# A minibinder against holo-[acyl-carrier-protein] synthase

The target is holo-[acyl-carrier-protein] synthase from an unclassified member of the Parcubacteria group.

Target sequence: MKSIGIDIVEVKRFRNVPYKKGSVFYSKIFSDAEIKYCLSKDDPYPHFAARFAAKEAVLKCLKSTIYKIKEVEILNDKKGVPFVRLHGRKSLVVSRFLISLSHTKDQAAAIAFLQ

Starting binder: GERERRRAIRSVRQLIRLVERVDRTATSPEDVRAQVAQIIIAVNNDPNMADEAIDAAVDLWMQVTRDKSLSLAELKEIARETVAELRRVLAALQ

Computed backbone of the complex, before any changes:
Amino acid sequence: MKSIGIDIVEVKRFRNVPYKKGSVFYSKIFSDAEIKYCLSKDDPYPHFAARFAAKEAVLKCLKSTIYKIKEVEILNDKKGVPFVRLHGRKSLVVSRFLISLSHTKDQAAAIAFLQ
Amino acid sequence: GERERRRAIRSVRQLIRLVERVDRTATSPEDVRAQVAQIIIAVNNDPNMADEAIDAAVDLWMQVTRDKSLSLAELKEIARETVAELRRVLAALQ
């Protein structure tokens, strides 16, 4: 069934809880791969916010609360194109999502489409 | 084991006190969100904080930040609901 989700996240939500190595907060929300990606950026907080927005957009598409936020991974292929991985699920759901993310210094947004 | 149970009890009791303070003292929606961010920082800085408390604190943070249109009263209700859930967790540990 087709579905669409959108989410907007203020970057300051993550700036107000600064990342520290070994952060239990960030580890409950983001996978190690997602944290590594965001930390590779000069300013990681817009990227954390954008990935959080994408996770929320995907969860809105799924119409289900069985997924925890961390189980929805937002990854990049070798061309830098973002895609969705559902932790512990078969890849069929991964191939059916289209996502796009954007951010400014202050806001991040994401849209998810489930075909 | 018993050591993990005692740590969980202590952690959950500590978090209850912190969240009750949000309900008691917050004066605006932004103040709720600021106080919850401070709770997260405290949780991150405490190596003895048990998973039950960490999970509840993260869930609280997500709930208070999800909808920017929530009123102070609605945010305080979320805090009270979090305390009620933590008291149920505490009872199950004892």

All structures and binding effects here are computed rather than measured, and they may be mistaken.

## Helices 2 and 3 around target F25 and F52

The first design makes N44I in the starting binder, which is our parent, meaning the best design so far. On binder helix 2, N44 hydrogen-bonds to target S23 and to the backbone of V24 and F25. The binder with N44I is predicted to bind far less avidly than the parent. It has no reliable placement on the target, probably because an isoleucine side chain cannot make those hydrogen bonds.

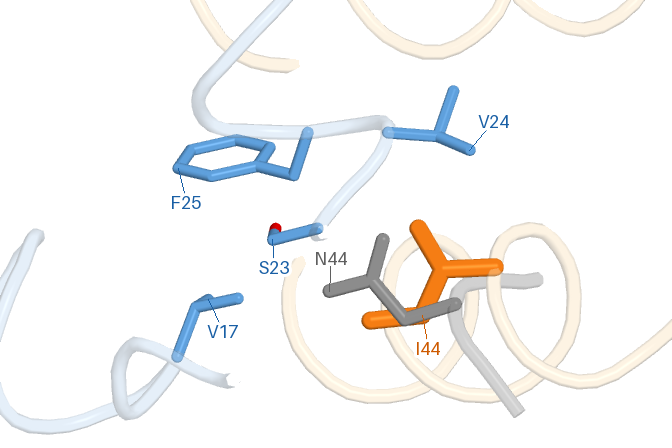
N44I beside target V17, S23, V24 and F25, with the old side chain in gray, the new one in orange and target residues in blue. Throughout, dashed lines are the polar contacts of just the one model drawn; a bond that most other predictions lack is treated as absent in the text.

N44L puts leucine in place of the same hydrogen-bonding asparagine. With N44L, the modelled binder holds the target much less tightly, and its position is uncertain. Moving the branch away from the backbone does not help, which points to the missing polar group as the cause.

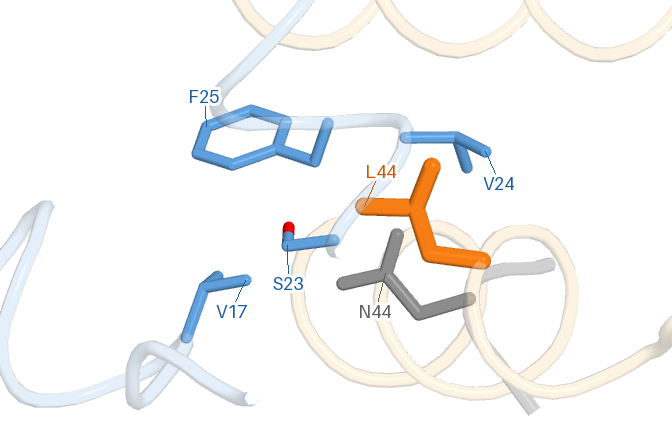
N44L overlaid on the parent's pose, with target V17, S23, V24 and F25.

On binder helix 3, W61L replaces a tryptophan that lies against target R13, F14, F25, I29 and F52. Predicted binding is sharply down from the parent, and no convincing complex forms. Leucine is hydrophobic too, but presumably too small to cover this broad, largely aromatic patch.

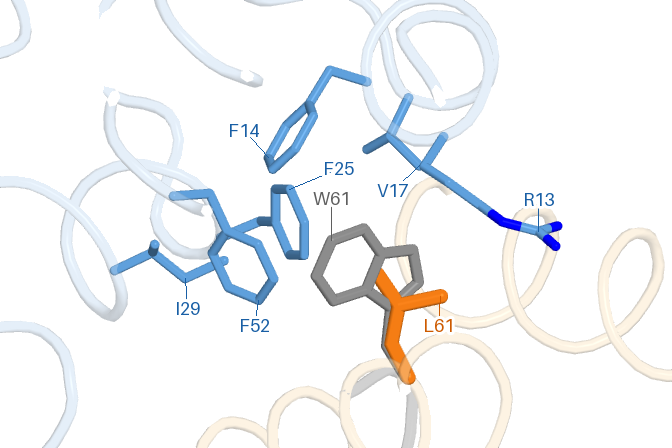
W61L overlaid on the parent's pose, with target R13, F14, V17, F25, I29 and F52.

M62Y changes the next binder residue, a methionine touching target F52 and I69. When M62Y is introduced, the computed complex is about as tight as before. The tyrosine keeps F52, leaves I69, and both touches and hydrogen-bonds to target E56, while binder R66 loses its salt bridge to that glutamate. The gains and losses may simply cancel, and the mutation is not kept.

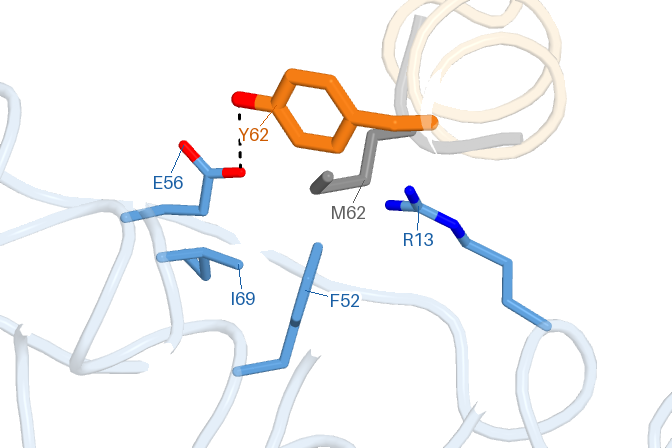
M62Y among target R13, F52, E56 and I69.

N44K offers a long, positive side chain where the asparagine bonds to target S23, V24 and F25. The prediction is a much worse binder, with no trustworthy bound arrangement. Target V24 and F25 sit at the start of a helix, where backbone NH groups typically need an acceptor. Lysine is polar, but its side chain accepts no hydrogen bonds, which may be why it fares like the hydrocarbons.

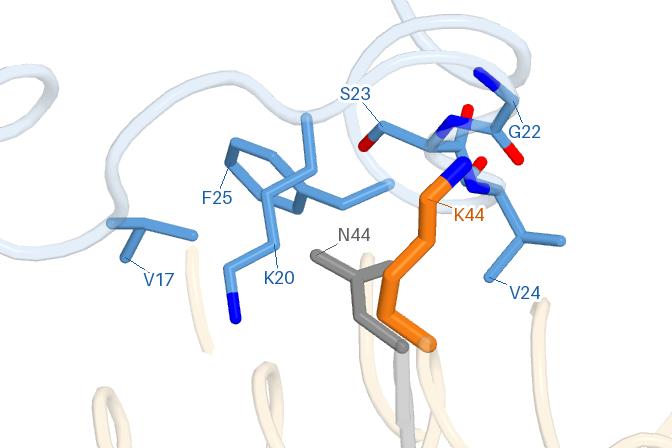
N44K overlaid on the parent's pose, with target V17, K20, G22, S23, V24 and F25.

## Along helix 3, from target K28 to E56

D51W+V58A changes binder D51, which only grazes target K28, and V58, which rests against target F25, K28 and I29. This binder is expected to bind far less avidly than the parent, and its contacts cannot be assigned with confidence. Alanine could leave a cavity, or tryptophan could crowd the edge of the site; the pair does not tell us which matters.

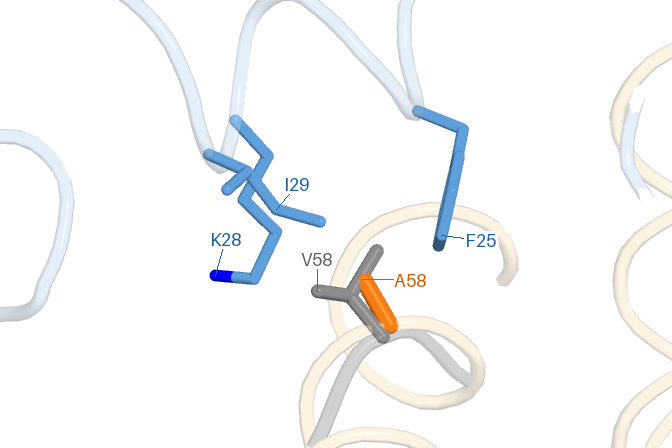
The V58A mutation of the pair, with target F25, K28 and I29.

W61P+R66L replaces both the tryptophan on the target's aromatic patch and the arginine paired with target E56. With both mutations, the binder is predicted to hold much less tightly, and it finds no well-defined seat. Proline removes the large ring and tends to break a helix, so it is a plausible cause, but the effect of R66L cannot be separated out.

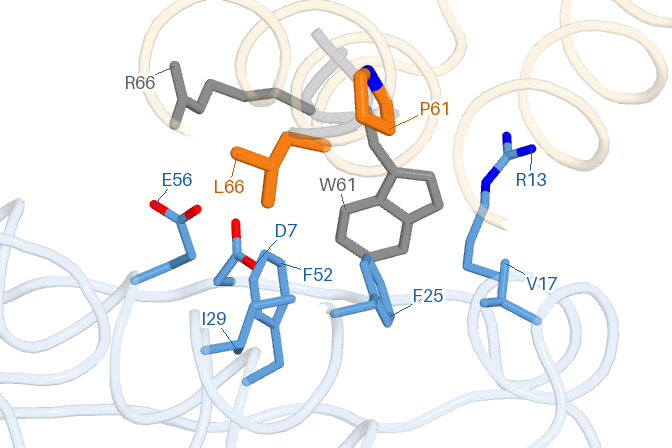
W61P+R66L overlaid on the parent's pose, with target D7, R13, V17, F25, I29, F52 and E56.

I40L+D55R involves both binder helices: I40 on helix 2 contacts target V17 and F25, and D55 on helix 3 forms a salt bridge with target K28. Computed binding falls far below the parent's, leaving no dependable complex to inspect. I suspect the positive charge now facing K28, although the altered shape at position 40 could contribute.

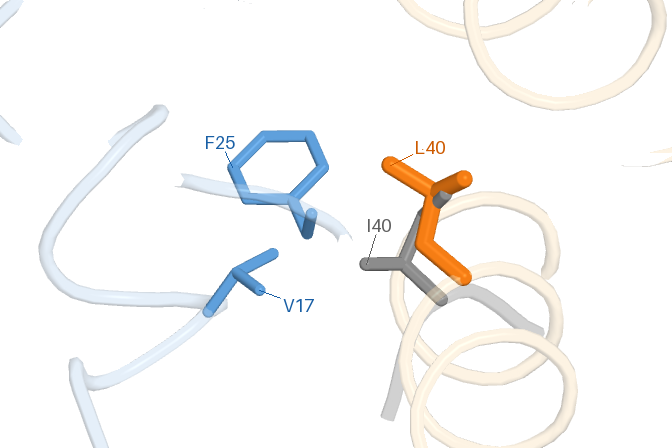
The I40L mutation overlaid on the parent's pose, with target V17 and F25.

I54D puts an acid in place of a helix 3 isoleucine that leans on target V24 and K28. When it goes in, the modelled complex is essentially no different in strength, and the parent stays. The aspartate still touches V24 but gives up the K28 contact and makes no salt bridge. Tolerance of so drastic a swap suggests a partly exposed position at the rim.

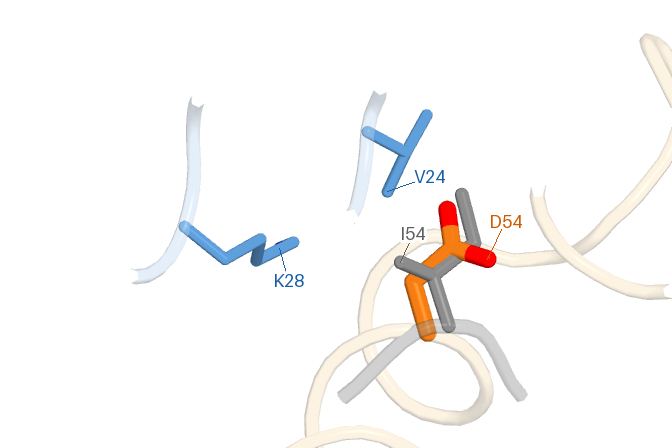
I54D beside target V24 and K28.

Next door, D55L changes only the aspartate that pairs with target K28. This is probably a much worse binder, as the prediction no longer docks it convincingly. Since the loss needs no charge reversal, the salt bridge itself seems important, and its removal could also account for I40L+D55R.

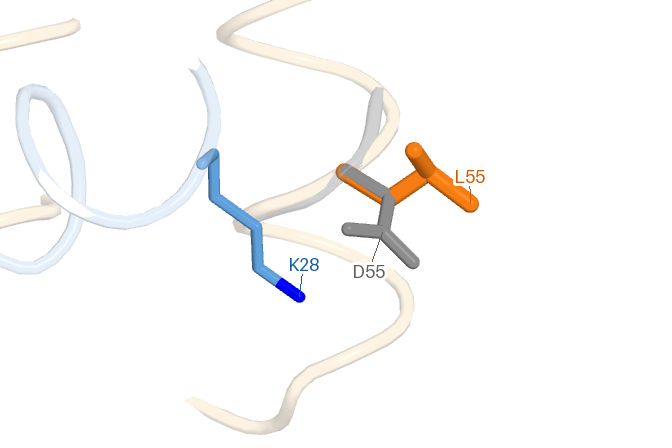
D55L overlaid on the parent's pose, with target K28.

## Target F52 and the stretch from V17 to F25

Still on the starting binder, I40M+M62R replaces the isoleucine against target V17 and F25 and the methionine against target F52 and I69. By prediction, this binder should bind more avidly, and it becomes the new parent. Both new side chains retain the old contacts, and R62 adds a salt bridge to target E56. Binder I41 also settles against target V17, and binder D55 against target K28. Arginine plausibly suits this spot because its aliphatic stem covers the nonpolar surface while its tip reaches the acid, but either mutation could be responsible for the gain.

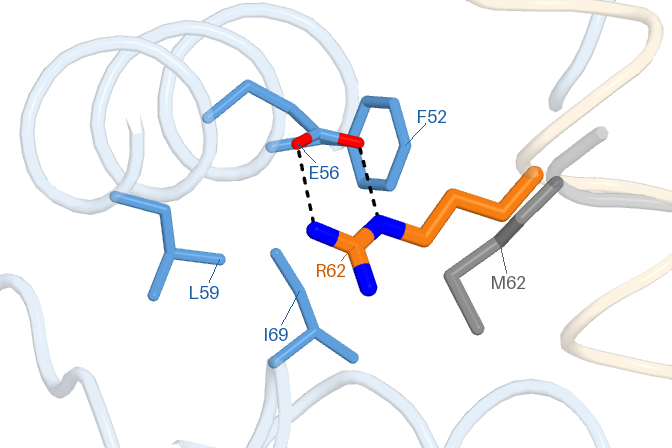
The M62R mutation of the pair, with target F52, E56, L59 and I69.

N44D turns the amide into a carboxylate of nearly the same shape. In this parent, N44 touches and hydrogen-bonds to target S23 and bonds to the backbone of V24 and F25. With N44D, the binder is predicted to grip more tightly, and the mutation is carried forward. D44 preserves those interactions and adds contact with target K20, including a backbone hydrogen bond, while binder A37 comes to rest on target N16. A negative acceptor is likely a better match for the partial positive charge at the start of the target helix, which also fits the results for isoleucine, leucine and lysine.

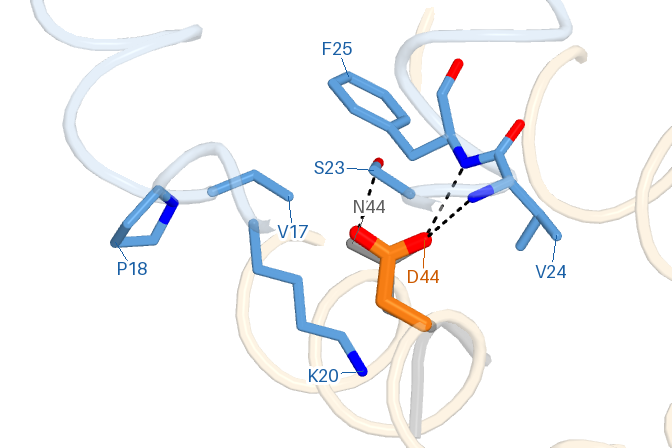
N44D among target V17, P18, K20, S23, V24 and F25.

M40K exchanges the methionine lying on target V17 and F25 for another long, flexible side chain. Predicted binding is level with the parent, so M40 stays. The lysine keeps both contacts, reaches target Y26 and hydrogen-bonds to the backbone of P18. Elsewhere, binder V58 and W61 pick up target F25 and V17 respectively, and binder R62 gains a backbone hydrogen bond with target R13. However, binder A37 lets go of target N16, and I41 of target V17 and P18, so the interface seems to be rearranged for no net benefit.

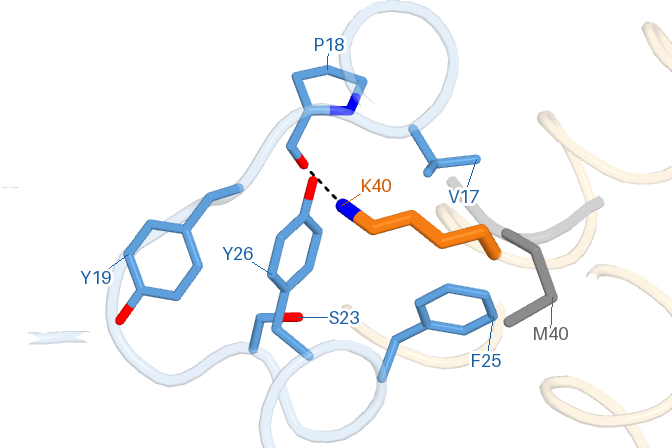
M40K among target V17, P18, Y19, S23, F25 and Y26.

N45I replaces a helix 2 asparagine that hydrogen-bonds to target K20. When it is introduced, the computed complex is far weaker. The binder sits differently, and I45 has no consistent partner on the target. The contacts alone do not explain so large a drop; a branched, hydrophobic side chain here may disfavor the parent's orientation.

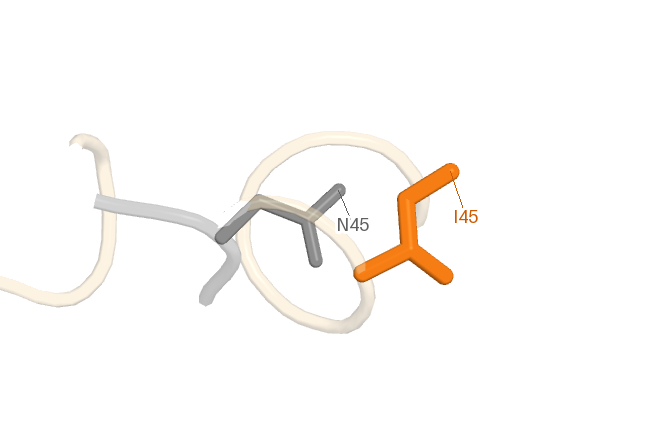
N45I with the parent binder overlaid on the new pose, and no target residue near enough to draw.

## The binder loop and the contacts with target V24

K68Y lies in the loop after binder helix 3, where the lysine rests against target E10 and forms a salt bridge with it. The binder with K68Y is expected to bind about as avidly as the parent, which is retained. Tyrosine still touches E10 and hydrogen-bonds to it, apparently an adequate substitute for the charge pair.

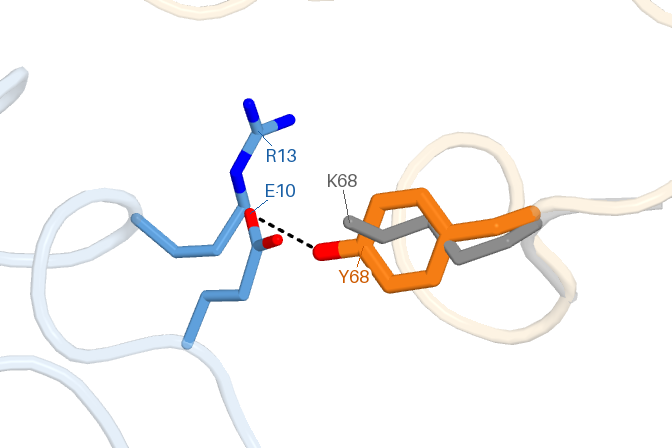
K68Y beside target E10 and R13.

I54L reshapes the binder side chain that contacts target V24 and K28. With I54L, the modelled binder holds about as tightly, and the mutation is not adopted. Leucine reaches the same residues. Taken with I54D, this suggests that the exact fit here matters little.

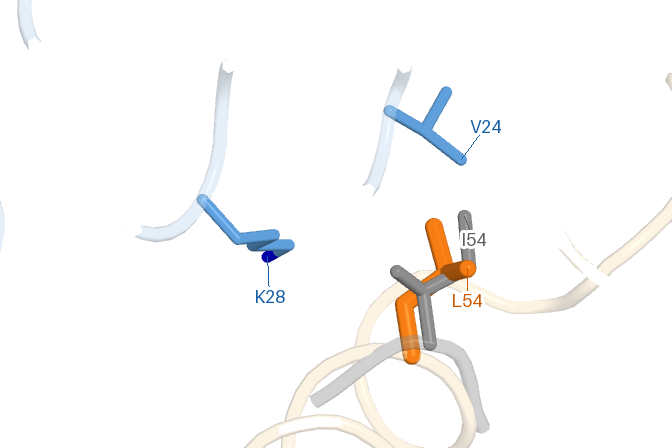
I54L beside target V24 and K28.

## The helix 2 face toward target R13, N16 and K20

D44I replaces the aspartate engaged with target K20, S23 and the backbone of V24 and F25. Predicted binding drops steeply from the parent, and the binder can no longer be placed reliably. This echoes N44I: even with M40 and R62 present, the interface seems to depend on an acceptor at position 44.

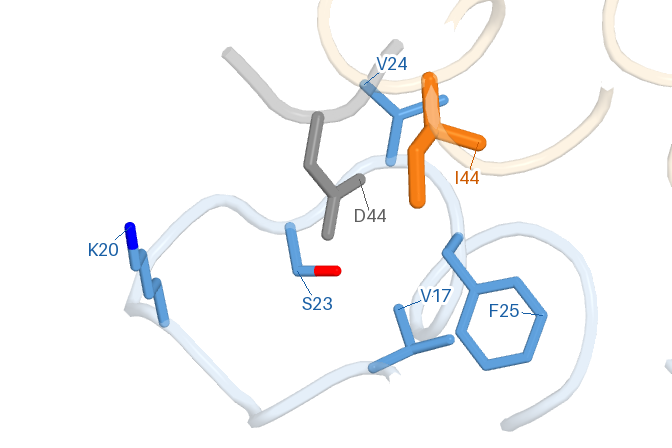
D44I among target V17, K20, S23, V24 and F25.

A34D adds an acid earlier in binder helix 2, where the alanine has no persistent contact with the target. When A34D is introduced, the predicted complex is tighter, and this design becomes the parent. D34 only brushes target R13 and N16, so direct contacts do not account for the gain. Longer-range attraction to target K12 and R13 is one possibility.

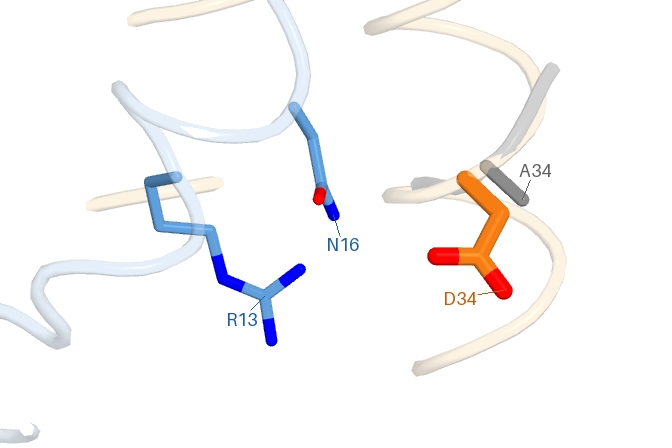
A34D near target R13 and N16.

N45S+I54V shortens both the asparagine bonded to target K20 and the isoleucine against target V24 and K28. By prediction this is probably a neutral change, and the parent stands. V54 keeps both contacts, while S45 makes no lasting ones. Unless valine is compensating, the hydrogen bond from N45 is dispensable, so N45I more likely suffers from adding isoleucine than from losing that bond.

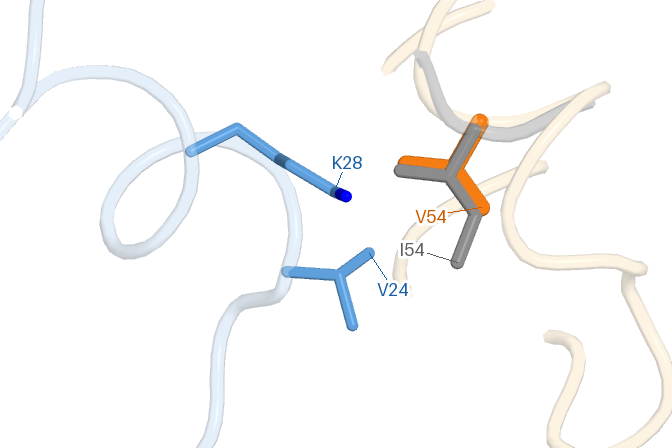
The I54V mutation of the pair, with target V24 and K28.

## The whole interface

The best design overall carries A34D+I40M+N44D+M62R and is predicted to bind far better than the starting binder, with a confidently modelled interface.

Final binder: GERERRRAIRSVRQLIRLVERVDRTATSPEDVRDQVAQIMIAVDNDPNMADEAIDAAVDLWRQVTRDKSLSLAELKEIARETVAELRRVLAALQ

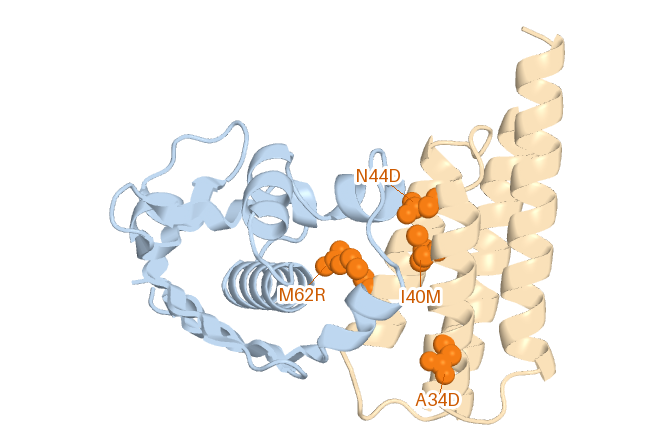
The final complex, with the target in pale blue, the binder in pale orange and side chains that differ from the start as orange spheres.

The predictions favor a hydrophobic center held in register by specific polar contacts. At the center, binder W61 spreads its large ring over target R13, F14, F25, I29 and F52. Binder V58 sits alongside on target K28 and I29, though its own contribution is not isolated. Binder position 40 covers target V17 and F25, where the long chains of methionine and lysine serve about equally.

The clearest polar preferences are for a short hydrogen-bond acceptor at binder position 44, best an aspartate, facing target S23 and the backbone of V24 and F25, and for aspartate at 55, paired with target K28. Further out, the predictions favor complementary charge: aspartate at binder 34 near target R13, and arginine at 62 toward target E56, the latter introduced only together with I40M. Binder position 54 is permissive, 68 takes lysine or tyrosine against target E10, and 45 appears to accept serine.

The changes to avoid, on these predictions, are a hydrophobic or positive side chain at binder position 44, shrinking W61, removing the acid at 55, and placing isoleucine at 45.